# Reading a minibinder interface on a Flavobacteriales acyltransferase

## The starting design

The starting design was a helical minibinder of 85 residues, set against an acyltransferase from Flavobacteriales, or possibly one domain of it. All structures and outcomes described here are predictions from a model, untested by experiment.

Target sequence: MKTVLKALLGDLLYFLTKLVGYLYWNYKGVRITFSCQVAMKAKIAKGCVFTGNSIITEYAEIGAYTYGHNVNINNATLGSYCSLGPDVKIGLDEHPLDKESTHPHFYQKITQNRSIIQDHVWIGTNSVILCGVKIFEHSVIAAGAVVKHDVETRTIVGGVPAQFLKRI

Starting binder sequence: SERERRRYERAIRVLREMAEEAKDPKMRRMLEERAEILEILGPDSDAAKEMMSHVDSMDVEEVKRHLREDKKQVVLMYLEFGGAQ

Computed backbone of the complex, before any changes:
């Protein structure tokens, strides 16, 4: 009885938290679907659209009219009019390699450099942008890329690790 | 295939027509750039196939109307999902 009741109360609290975030962001002019988890402390400019099971943490800053589906955005600054394909991941926490183990039990939270994505960047489906990477305006990240190095303005990169493909 | 080539060319044409309807210069630039990028990537790219699918499923005249009304968020939903909602 108590275990079932605690599970039900936890589910109710989770639901209410999602409802509050949903109402807050839609009031602010940022359209999100109810399934999203978007921190109210995040800085997201008007006109953005996030759908599916997108996760946007309090560390994110996002410019106007940027959109994504099933995206995960953490320690990152994104510009305006960016197009994020499904399942794009940006600025996620990385496990340190200079500790006893990569398991969180063996280290304190570390500070990581922000990923910076400028205006009008198009990031293809299933791409990963590592912490500390700067992607200059009007660039394209091909689907499935893992971006470890800065991307120059008006270039297309792709692959794992992402490399120069073409200038626009 | 000739059929896929026509779909690819139509998707690019539709994006340029949408850009012409956009009231906001930044939205227009985004649509123009998308058309240019798809021309660079070619019809076999994942991006081109995705856009062909979205354009096939959308009511293009309705999307153009939203652009003339400067309803940017609605247009972004069409770019992400096509006509499926």
């Amino acid at each position: 009885m108590k275990t079932v009741l605690k599970a039900l109360l936890g589910d109710l609290l989770y639901f209410l938290t999602k409802l509050v975030g949903y109402l807050y962001w839609n009031y602010k002019g940022v359209r999100i679907t109810f399934s999203c988890q978007v921190a109210m402390k995040a800085k997201i400019a008007k006109g953005c659209v996030f759908t599916g099971n997108s996760i946007i943490t309090e560390y994110a800053e996002i410019g106007a009219y940027t959109y994504g589906h099933n995206v995960n955005i953490n320690n990152a600054t994104l510009g305006s009019y960016c197009s994020l394909g499904p399942d794009v991941k940006i600025g996620l926490d990385e496990h340190p390699l200079d500790k006893e183990s990569t398991h969180p039990h063996f280290y304190q939270k570390i500070t990581q450099n922000r990923s910076i994505i400028q205006d009008h960047v198009w990031i293809g489906t299933n791409s990963v942008i590592l912490c500390g990477v700067k992607i200059f305006e009007h660039s394209v990240i091909a689907a499935g890329a893992v971006v470890k190095h800065d991307v120059e303005t008006r270039t297309i990169v792709g692959g794992v690790p992402a490399q120069f493909l073409k200038r626009i | 295939s000739e059929r896929e080539r026509r779909r690819y060319e139509r998707a690019i044409r539709v994006l340029r027509e949408m850009a012409e309807e956009a009231k906001d210069p930044k939205m227009r630039r985004m649509l123009e750039e998308r058309a240019e990028i798809l021309e660079i990537l070619g019809p076999d790219s994942d991006a081109a196939k995705e856009m062909m699918s979205h354009v096939d499923s959308m009511d293009v005249e309705e999307v153009k109307r939203h652009l003339r009304e400067d309803k940017k968020q609605v247009v972004l939903m069409y770019l992400e999902f096509g006509g499926a909602q």

The binder met the target mainly through two helices. Helix 2 ran from the target's Y81, past H138 and W122, to K166 and I168, with the preceding loop also reaching Y81. Helix 5 lay across the target's strand residues V49, T51, Y67 and H69 and the loop residue Y65. From helix 3, the binder's A47 touched the target's W122.

Each round made one or more replacements in the incumbent, the best design up to that point, and was judged against it.

## Round 1: Q73L

Think of Q73L as a large downgrade to predicted binding. The binder's Q73, on helix 5, had hydrogen-bonded to the backbone of the target's G29 and C48 while resting against its G47 and V49. With leucine, the model found no reliable placement for the binder. Leucine is similar in size but has no amide, so it probably left those backbone groups without a partner. The starting design remained the incumbent.

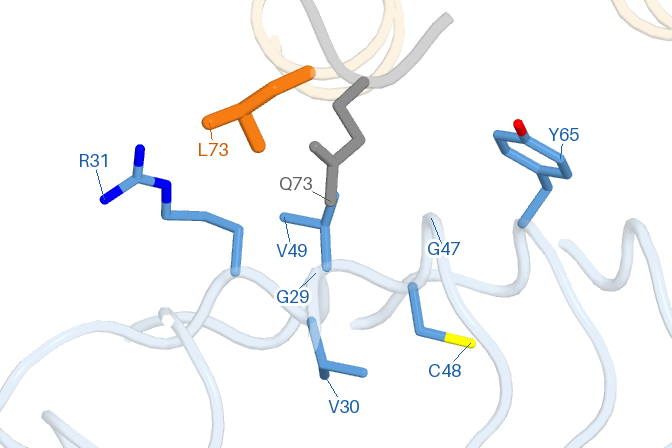
Q73L beside the target's G29, G47, C48 and V49, with the old side chain in gray, the new one in orange and target residues in blue. In every panel, a dashed line is a polar contact in that particular model; only those that persist from model to model count as bonds in the text.

## Round 2: L76P

For L76P, the binding prediction was far weaker than for the incumbent. The binder's L76 had nestled among the target's V49, Y65 and Y67, and the proline variant had no convincing bound arrangement. Proline lacks both leucine's reach and the backbone NH that a helix needs, so it may have emptied this hydrophobic site and distorted helix 5 at once. It was discarded.

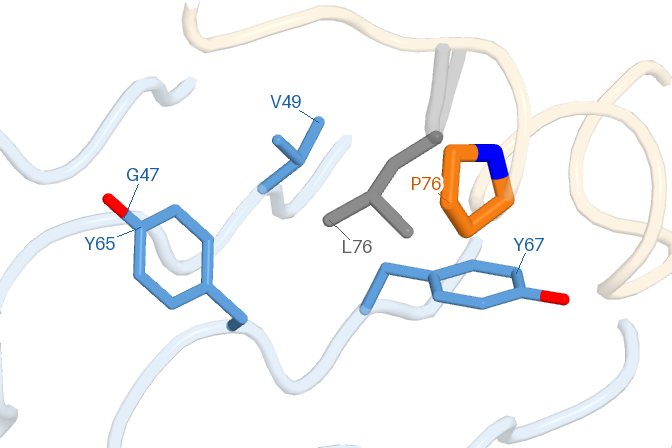
L76P, laid onto the earlier design's pose, near the target's V49, Y65 and Y67.

## Round 3: K72V

When K72V was introduced, the modelled complex was much weaker. The binder's K72, also on helix 5, had lain against the target's Y65 and Y81, as lysine's long carbon chain can against aromatic rings. The variant could not be docked with confidence. Valine is short, uncharged and poorly suited to helices, and any of these could have mattered. Lysine stayed.

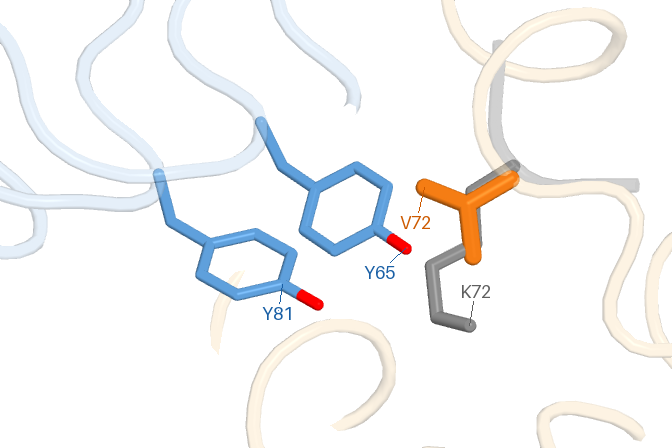
K72V with the target's Y65 and Y81.

## Round 4: R29E

Once R29E was in the sequence, predicted affinity was much higher. The binder's R29, on helix 2, had held its positive charge close to the target's R154. Glutamate removed that pairing and settled against the target's H120. Relief of charge repulsion is the likely explanation, and the gain came even though the binder's I40 lost its packing with the target's K166. The R29E design became the incumbent.

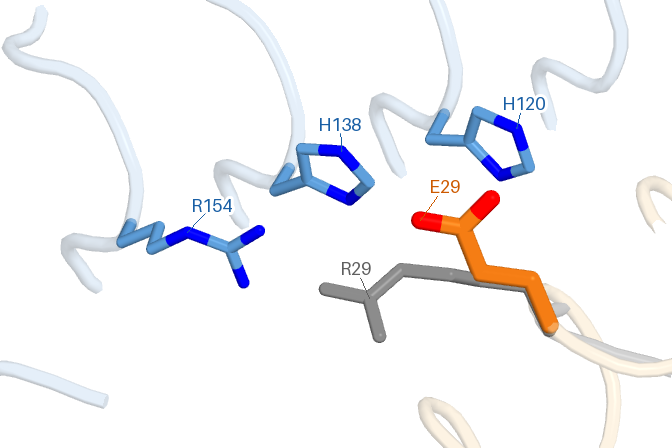
R29E among the target's H120, H138 and R154.

## Round 5: R34H and K72L

Together, R34H and K72L amounted to a large downgrade in computed binding. The binder's R34, on helix 2, had hydrogen-bonded to the target's Y67 and S83 and leaned on W122. Histidine kept the latter two contacts but lost the bond to Y67. At binder position 72, leucine touched the target's Y65 just as lysine did in the incumbent, and the binder's I40 again packed with the target's K166.

The missing hydrogen bond was a plausible cost, but this round could not apportion the loss between the replacements. Neither was kept.

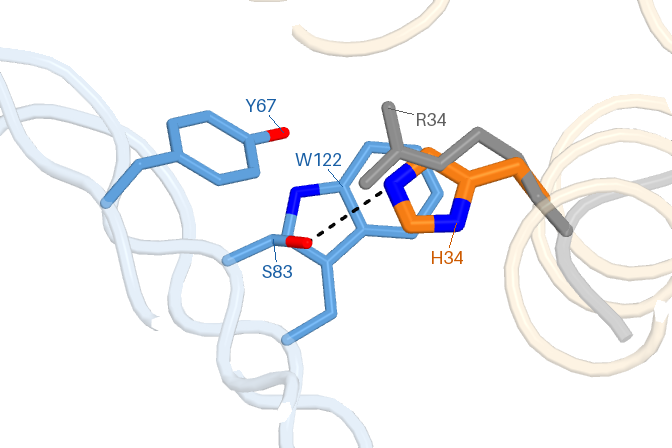
R34H with the target's Y67, S83 and W122.

## Round 6: M30L

For M30L, the prediction was weakened binding relative to the incumbent. The binder's M30, on helix 2, had been touching both Y67 and Y81 of the target, whereas leucine reached only Y81. Methionine's longer, unbranched chain seemed better able to span the two rings. The replacement was dropped.

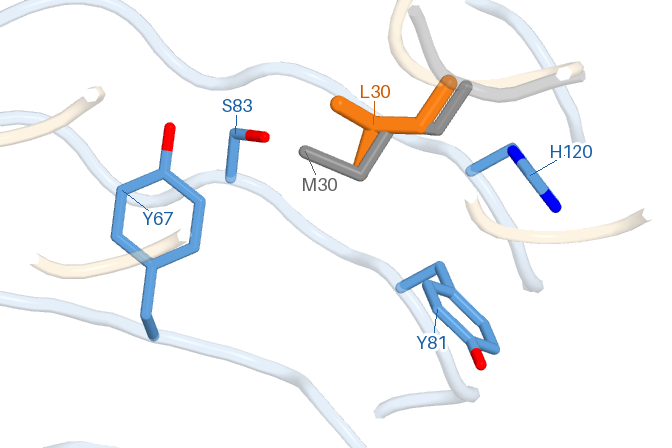
M30L near the target's Y67 and Y81.

## Round 7: M30L and L38W

With M30L and L38W introduced together, the predicted complex was far weaker. In the incumbent, the binder's M30 met the target's Y67 and Y81, and its L38, further along helix 2, met the target's W122. No dependable pose emerged for the pair. Since M30L alone had done less harm, tryptophan appeared to add to the damage, perhaps by crowding W122. Both were set aside.

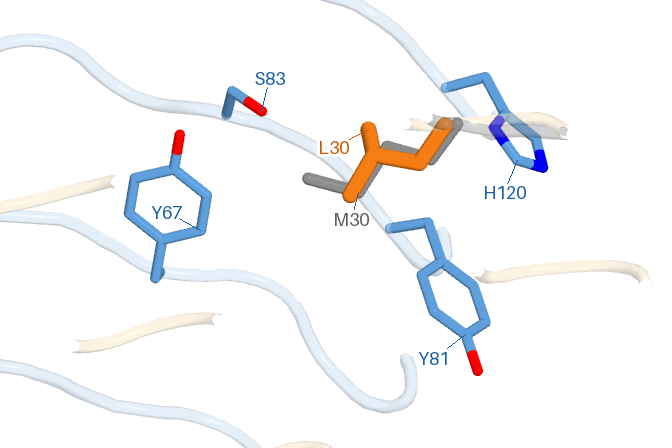
M30L, one of this round's replacements, near the target's Y67, Y81, S83 and H120.

## Round 8: E36W and I40M

Once E36W and I40M were in helix 2, expected affinity was much lower. The binder's E36 had only grazed the target's I168, while its I40 sat against I168 and made a backbone hydrogen bond with the target's K166. The variant's position on the target was uncertain. Added bulk, lost negative charge or a changed fit at position 40 could each have contributed, and neither replacement was tested alone. The incumbent stood.

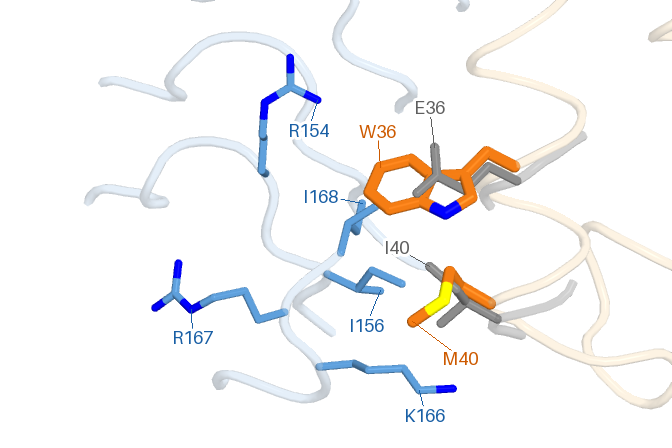
I40M and E36W near the target's R154, K166 and I168.

## Round 9: M27L and L79I

Think of M27L with L79I as a major downgrade to modelled binding. The binder's M27, on helix 2, had rested on the target's Y81, and its L79, on helix 5, had just brushed the target's Y67. The model could not seat this variant reliably. Both replacements preserved hydrophobicity while altering shape, but the contacts did not reveal which one mattered. Neither was carried forward.

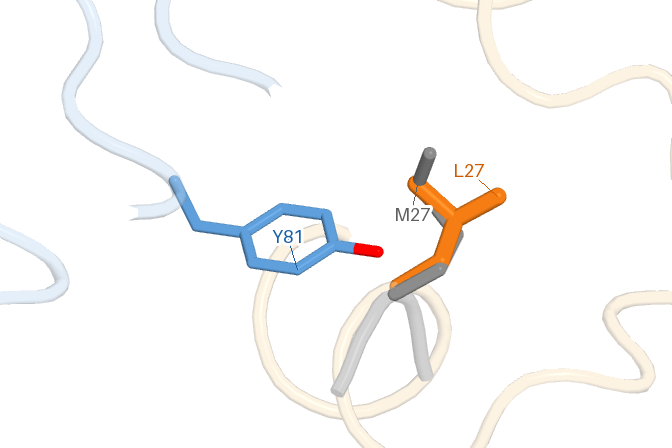
M27L beside the target's Y81.

## Round 10: E33D

For E33D, predicted binding fell far below that of the incumbent. The binder's E33, on helix 2, had lain against the target's H138 and hydrogen-bonded to it. With aspartate there was no trustworthy bound structure. The charge was unchanged, so the shorter reach was a likely cause, possibly compounded by aspartate's lower preference for helices. Glutamate was retained.

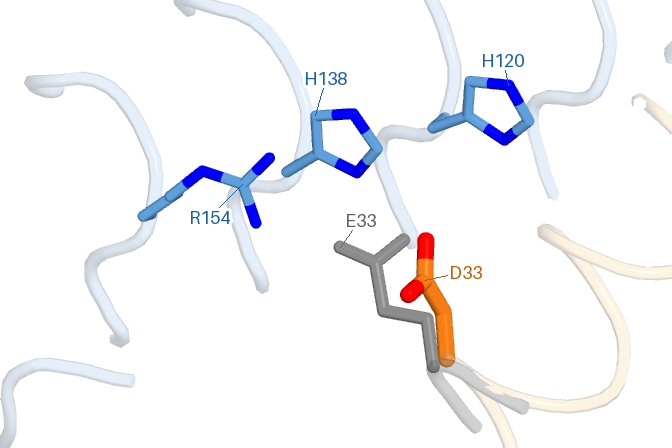
E33D with the target's H120, H138 and R154.

## Round 11: K26E

When K26E was introduced, the computed complex was tighter. The binder's K26, early in helix 2, had leaned on the target's Y81. Glutamate preserved that contact and added a hydrogen bond to the target's H120, while the binder's I40 regained its packing with the target's K166. A carboxylate can accept a hydrogen bond from histidine, which probably contributed to the gain. The design with K26E and R29E became the incumbent.

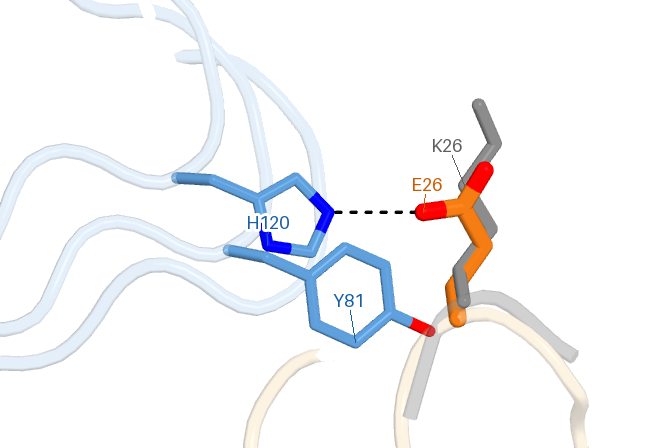
K26E with the target's Y81 and H120.

## Round 12: R34H

Once R34H alone was added to this incumbent, predicted affinity was lower. Histidine again kept arginine's contacts with the target's S83 and W122 but lost the hydrogen bond to Y67. Elsewhere, the binder's E33 gained a hydrogen bond to the target's H120 and its D46 met the target's A143, while its I37 parted from the target's I168.

Histidine thus carried a cost of its own, plausibly because it could not bridge Y67 and S83. The steeper fall in round 5 hinted that K72L had also hurt, although the incumbents differed. Arginine stayed.

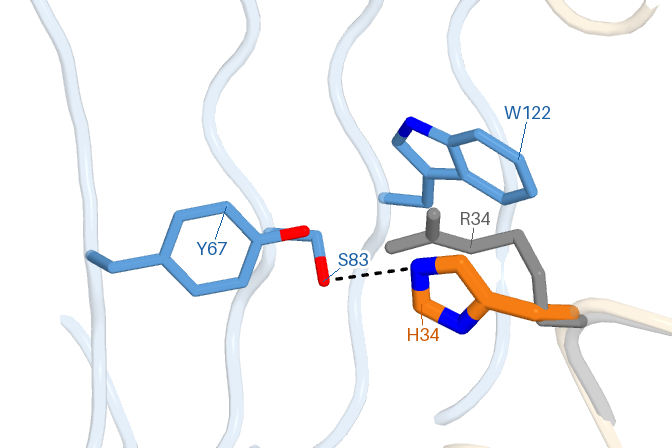
R34H on its own, beside the target's Y67, S83 and W122.

## Round 13: D24N

D24N counted as a large downgrade to expected binding. The binder's D24, in the loop before helix 2, had hydrogen-bonded to the target's Y81. The asparagine variant yielded no credible docking. Asparagine has nearly the same shape but is neutral and a weaker acceptor, which suggested that the charged carboxylate mattered, either for this bond or for steadying the start of the helix. It was not adopted.

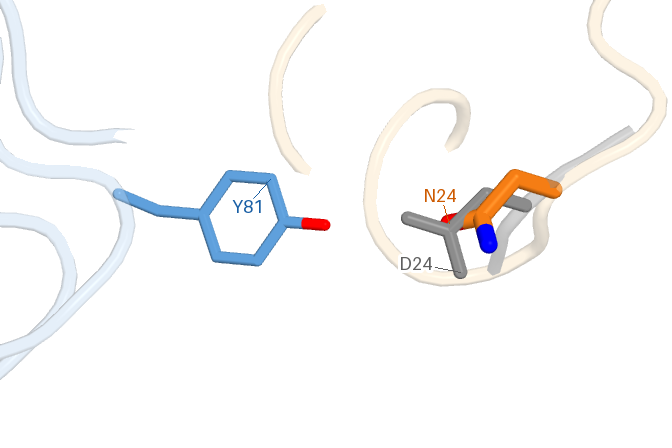
D24N beside the target's Y81.

## Round 14: R34T

For R34T, the prediction was sharply weakened binding. Where the binder's arginine had engaged the target's Y67, S83 and W122, threonine left the model without a settled pose. Its short, branched side chain probably preserved even less of that network than histidine had. The incumbent was unchanged.

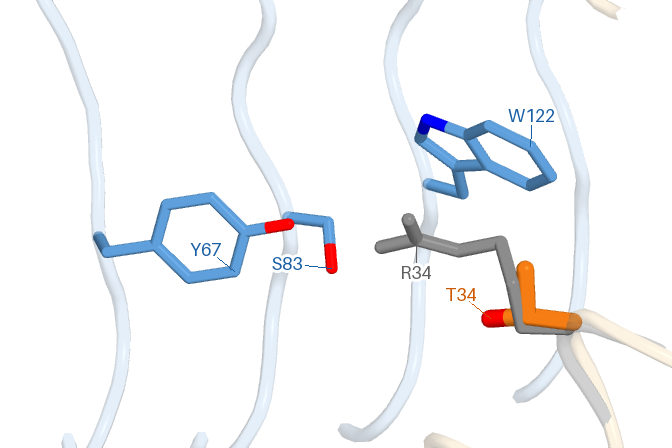
R34T, laid onto the earlier design's pose, near the target's Y67, S83 and W122.

## Round 15: K72M and E80L

When K72M and E80L were introduced, the modelled complex was far weaker. On helix 5, the binder's K72 had touched the target's Y65, and its E80 had touched the target's Y67, H69 and P86. The variant could not be placed with any certainty. Every variant lacking K72 had fared badly, which cast suspicion on K72M, but leucine at position 80 could also have been responsible. Both were dropped.

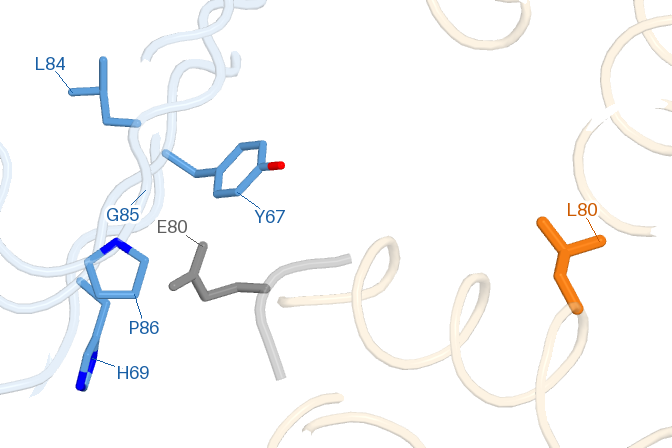
E80L, laid onto the earlier design's pose, near the target's Y67, H69 and P86.

## Round 16: M51H and E80M

Once M51H and E80M were in the sequence, computed affinity was higher. Binder position 51, on helix 3, made no consistent contact with the target as either residue. At binder position 80, glutamate had met the target's Y67, H69 and P86, whereas methionine kept Y67 and exchanged the others for V49 and G68.

A flexible nonpolar chain may have suited this strand surface better than a carboxylate. However, M51H could have acted through the binder's own fold, so neither replacement could be credited alone. Both entered the incumbent.

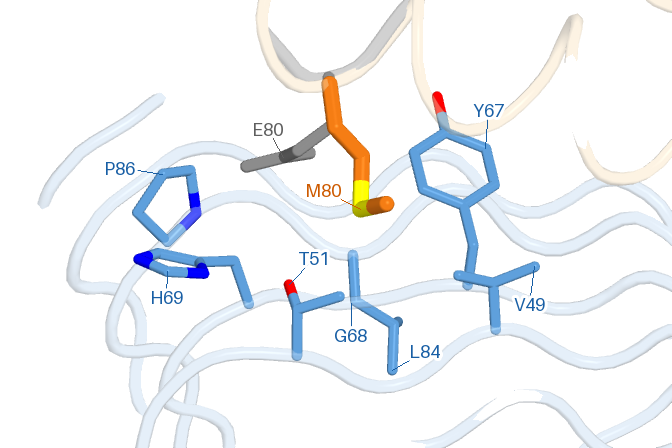
E80M among the target's V49, Y67, G68, H69 and P86.

## Round 17: E29D

Think of E29D as a roughly neutral replacement for predicted binding. The binder's E29 had rested against the target's H120, which the shorter aspartate only skimmed. That this mattered so little suggested that the gain in round 4 came mainly from exchanging a positive charge for a negative one near the target's R154. The incumbent kept glutamate.

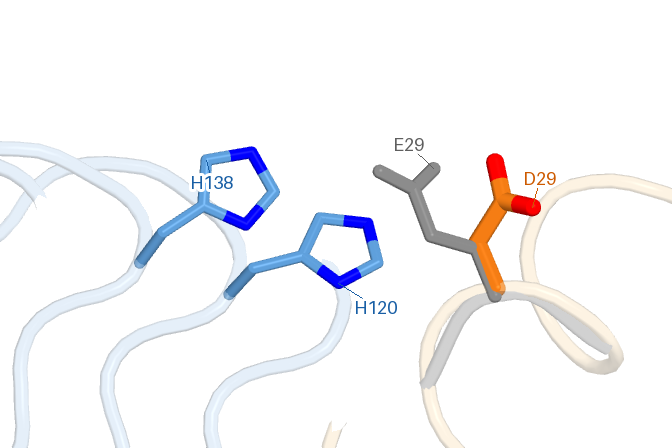
E29D with the target's H120 and H138.

## The resulting design

The best design overall came from round 16 and carried K26E, R29E, M51H and E80M. It was predicted to bind far better than the start, with a confidently modelled interface.

Final binder sequence: SERERRRYERAIRVLREMAEEAKDPEMREMLEERAEILEILGPDSDAAKEHMSHVDSMDVEEVKRHLREDKKQVVLMYLMFGGAQ

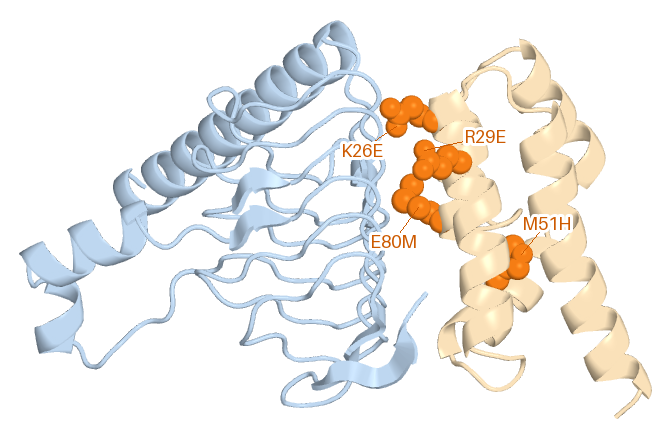
The whole final complex, with the target in pale blue, the binder in pale orange and the side chains that differ from the start as orange spheres.

## What this target wants from a binder

Along helix 2 and its preceding loop, the predictions favored acidic side chains facing the target's Y81, H120 and H138. That meant aspartate at binder position 24, glutamate at 26 and 33, and either acid at 29. They also favored arginine at 34, bridging the target's Y67 and S83 beside W122, and methionine over leucine at 30. The binder's M27, I37, L38 and I40 supplied nonpolar contact, although none was tested singly.

On helix 5, the predictions favored lysine at 72 against the target's Y65, glutamine at 73 for the target's backbone, and leucine at 76 among the target's V49, Y65 and Y67. Methionine at 80 was favored in company with histidine at 51. The binder's M77 and F81 completed this patch but were never varied.

The predictions argued against a positive charge near the target's R154, proline within helix 5, and shortening the side chains at binder positions 33 and 34. Added bulk beside the target's W122 also looked risky. Even conservative replacements such as D24N and E33D were costly in the model where they altered a hydrogen-bonding side chain.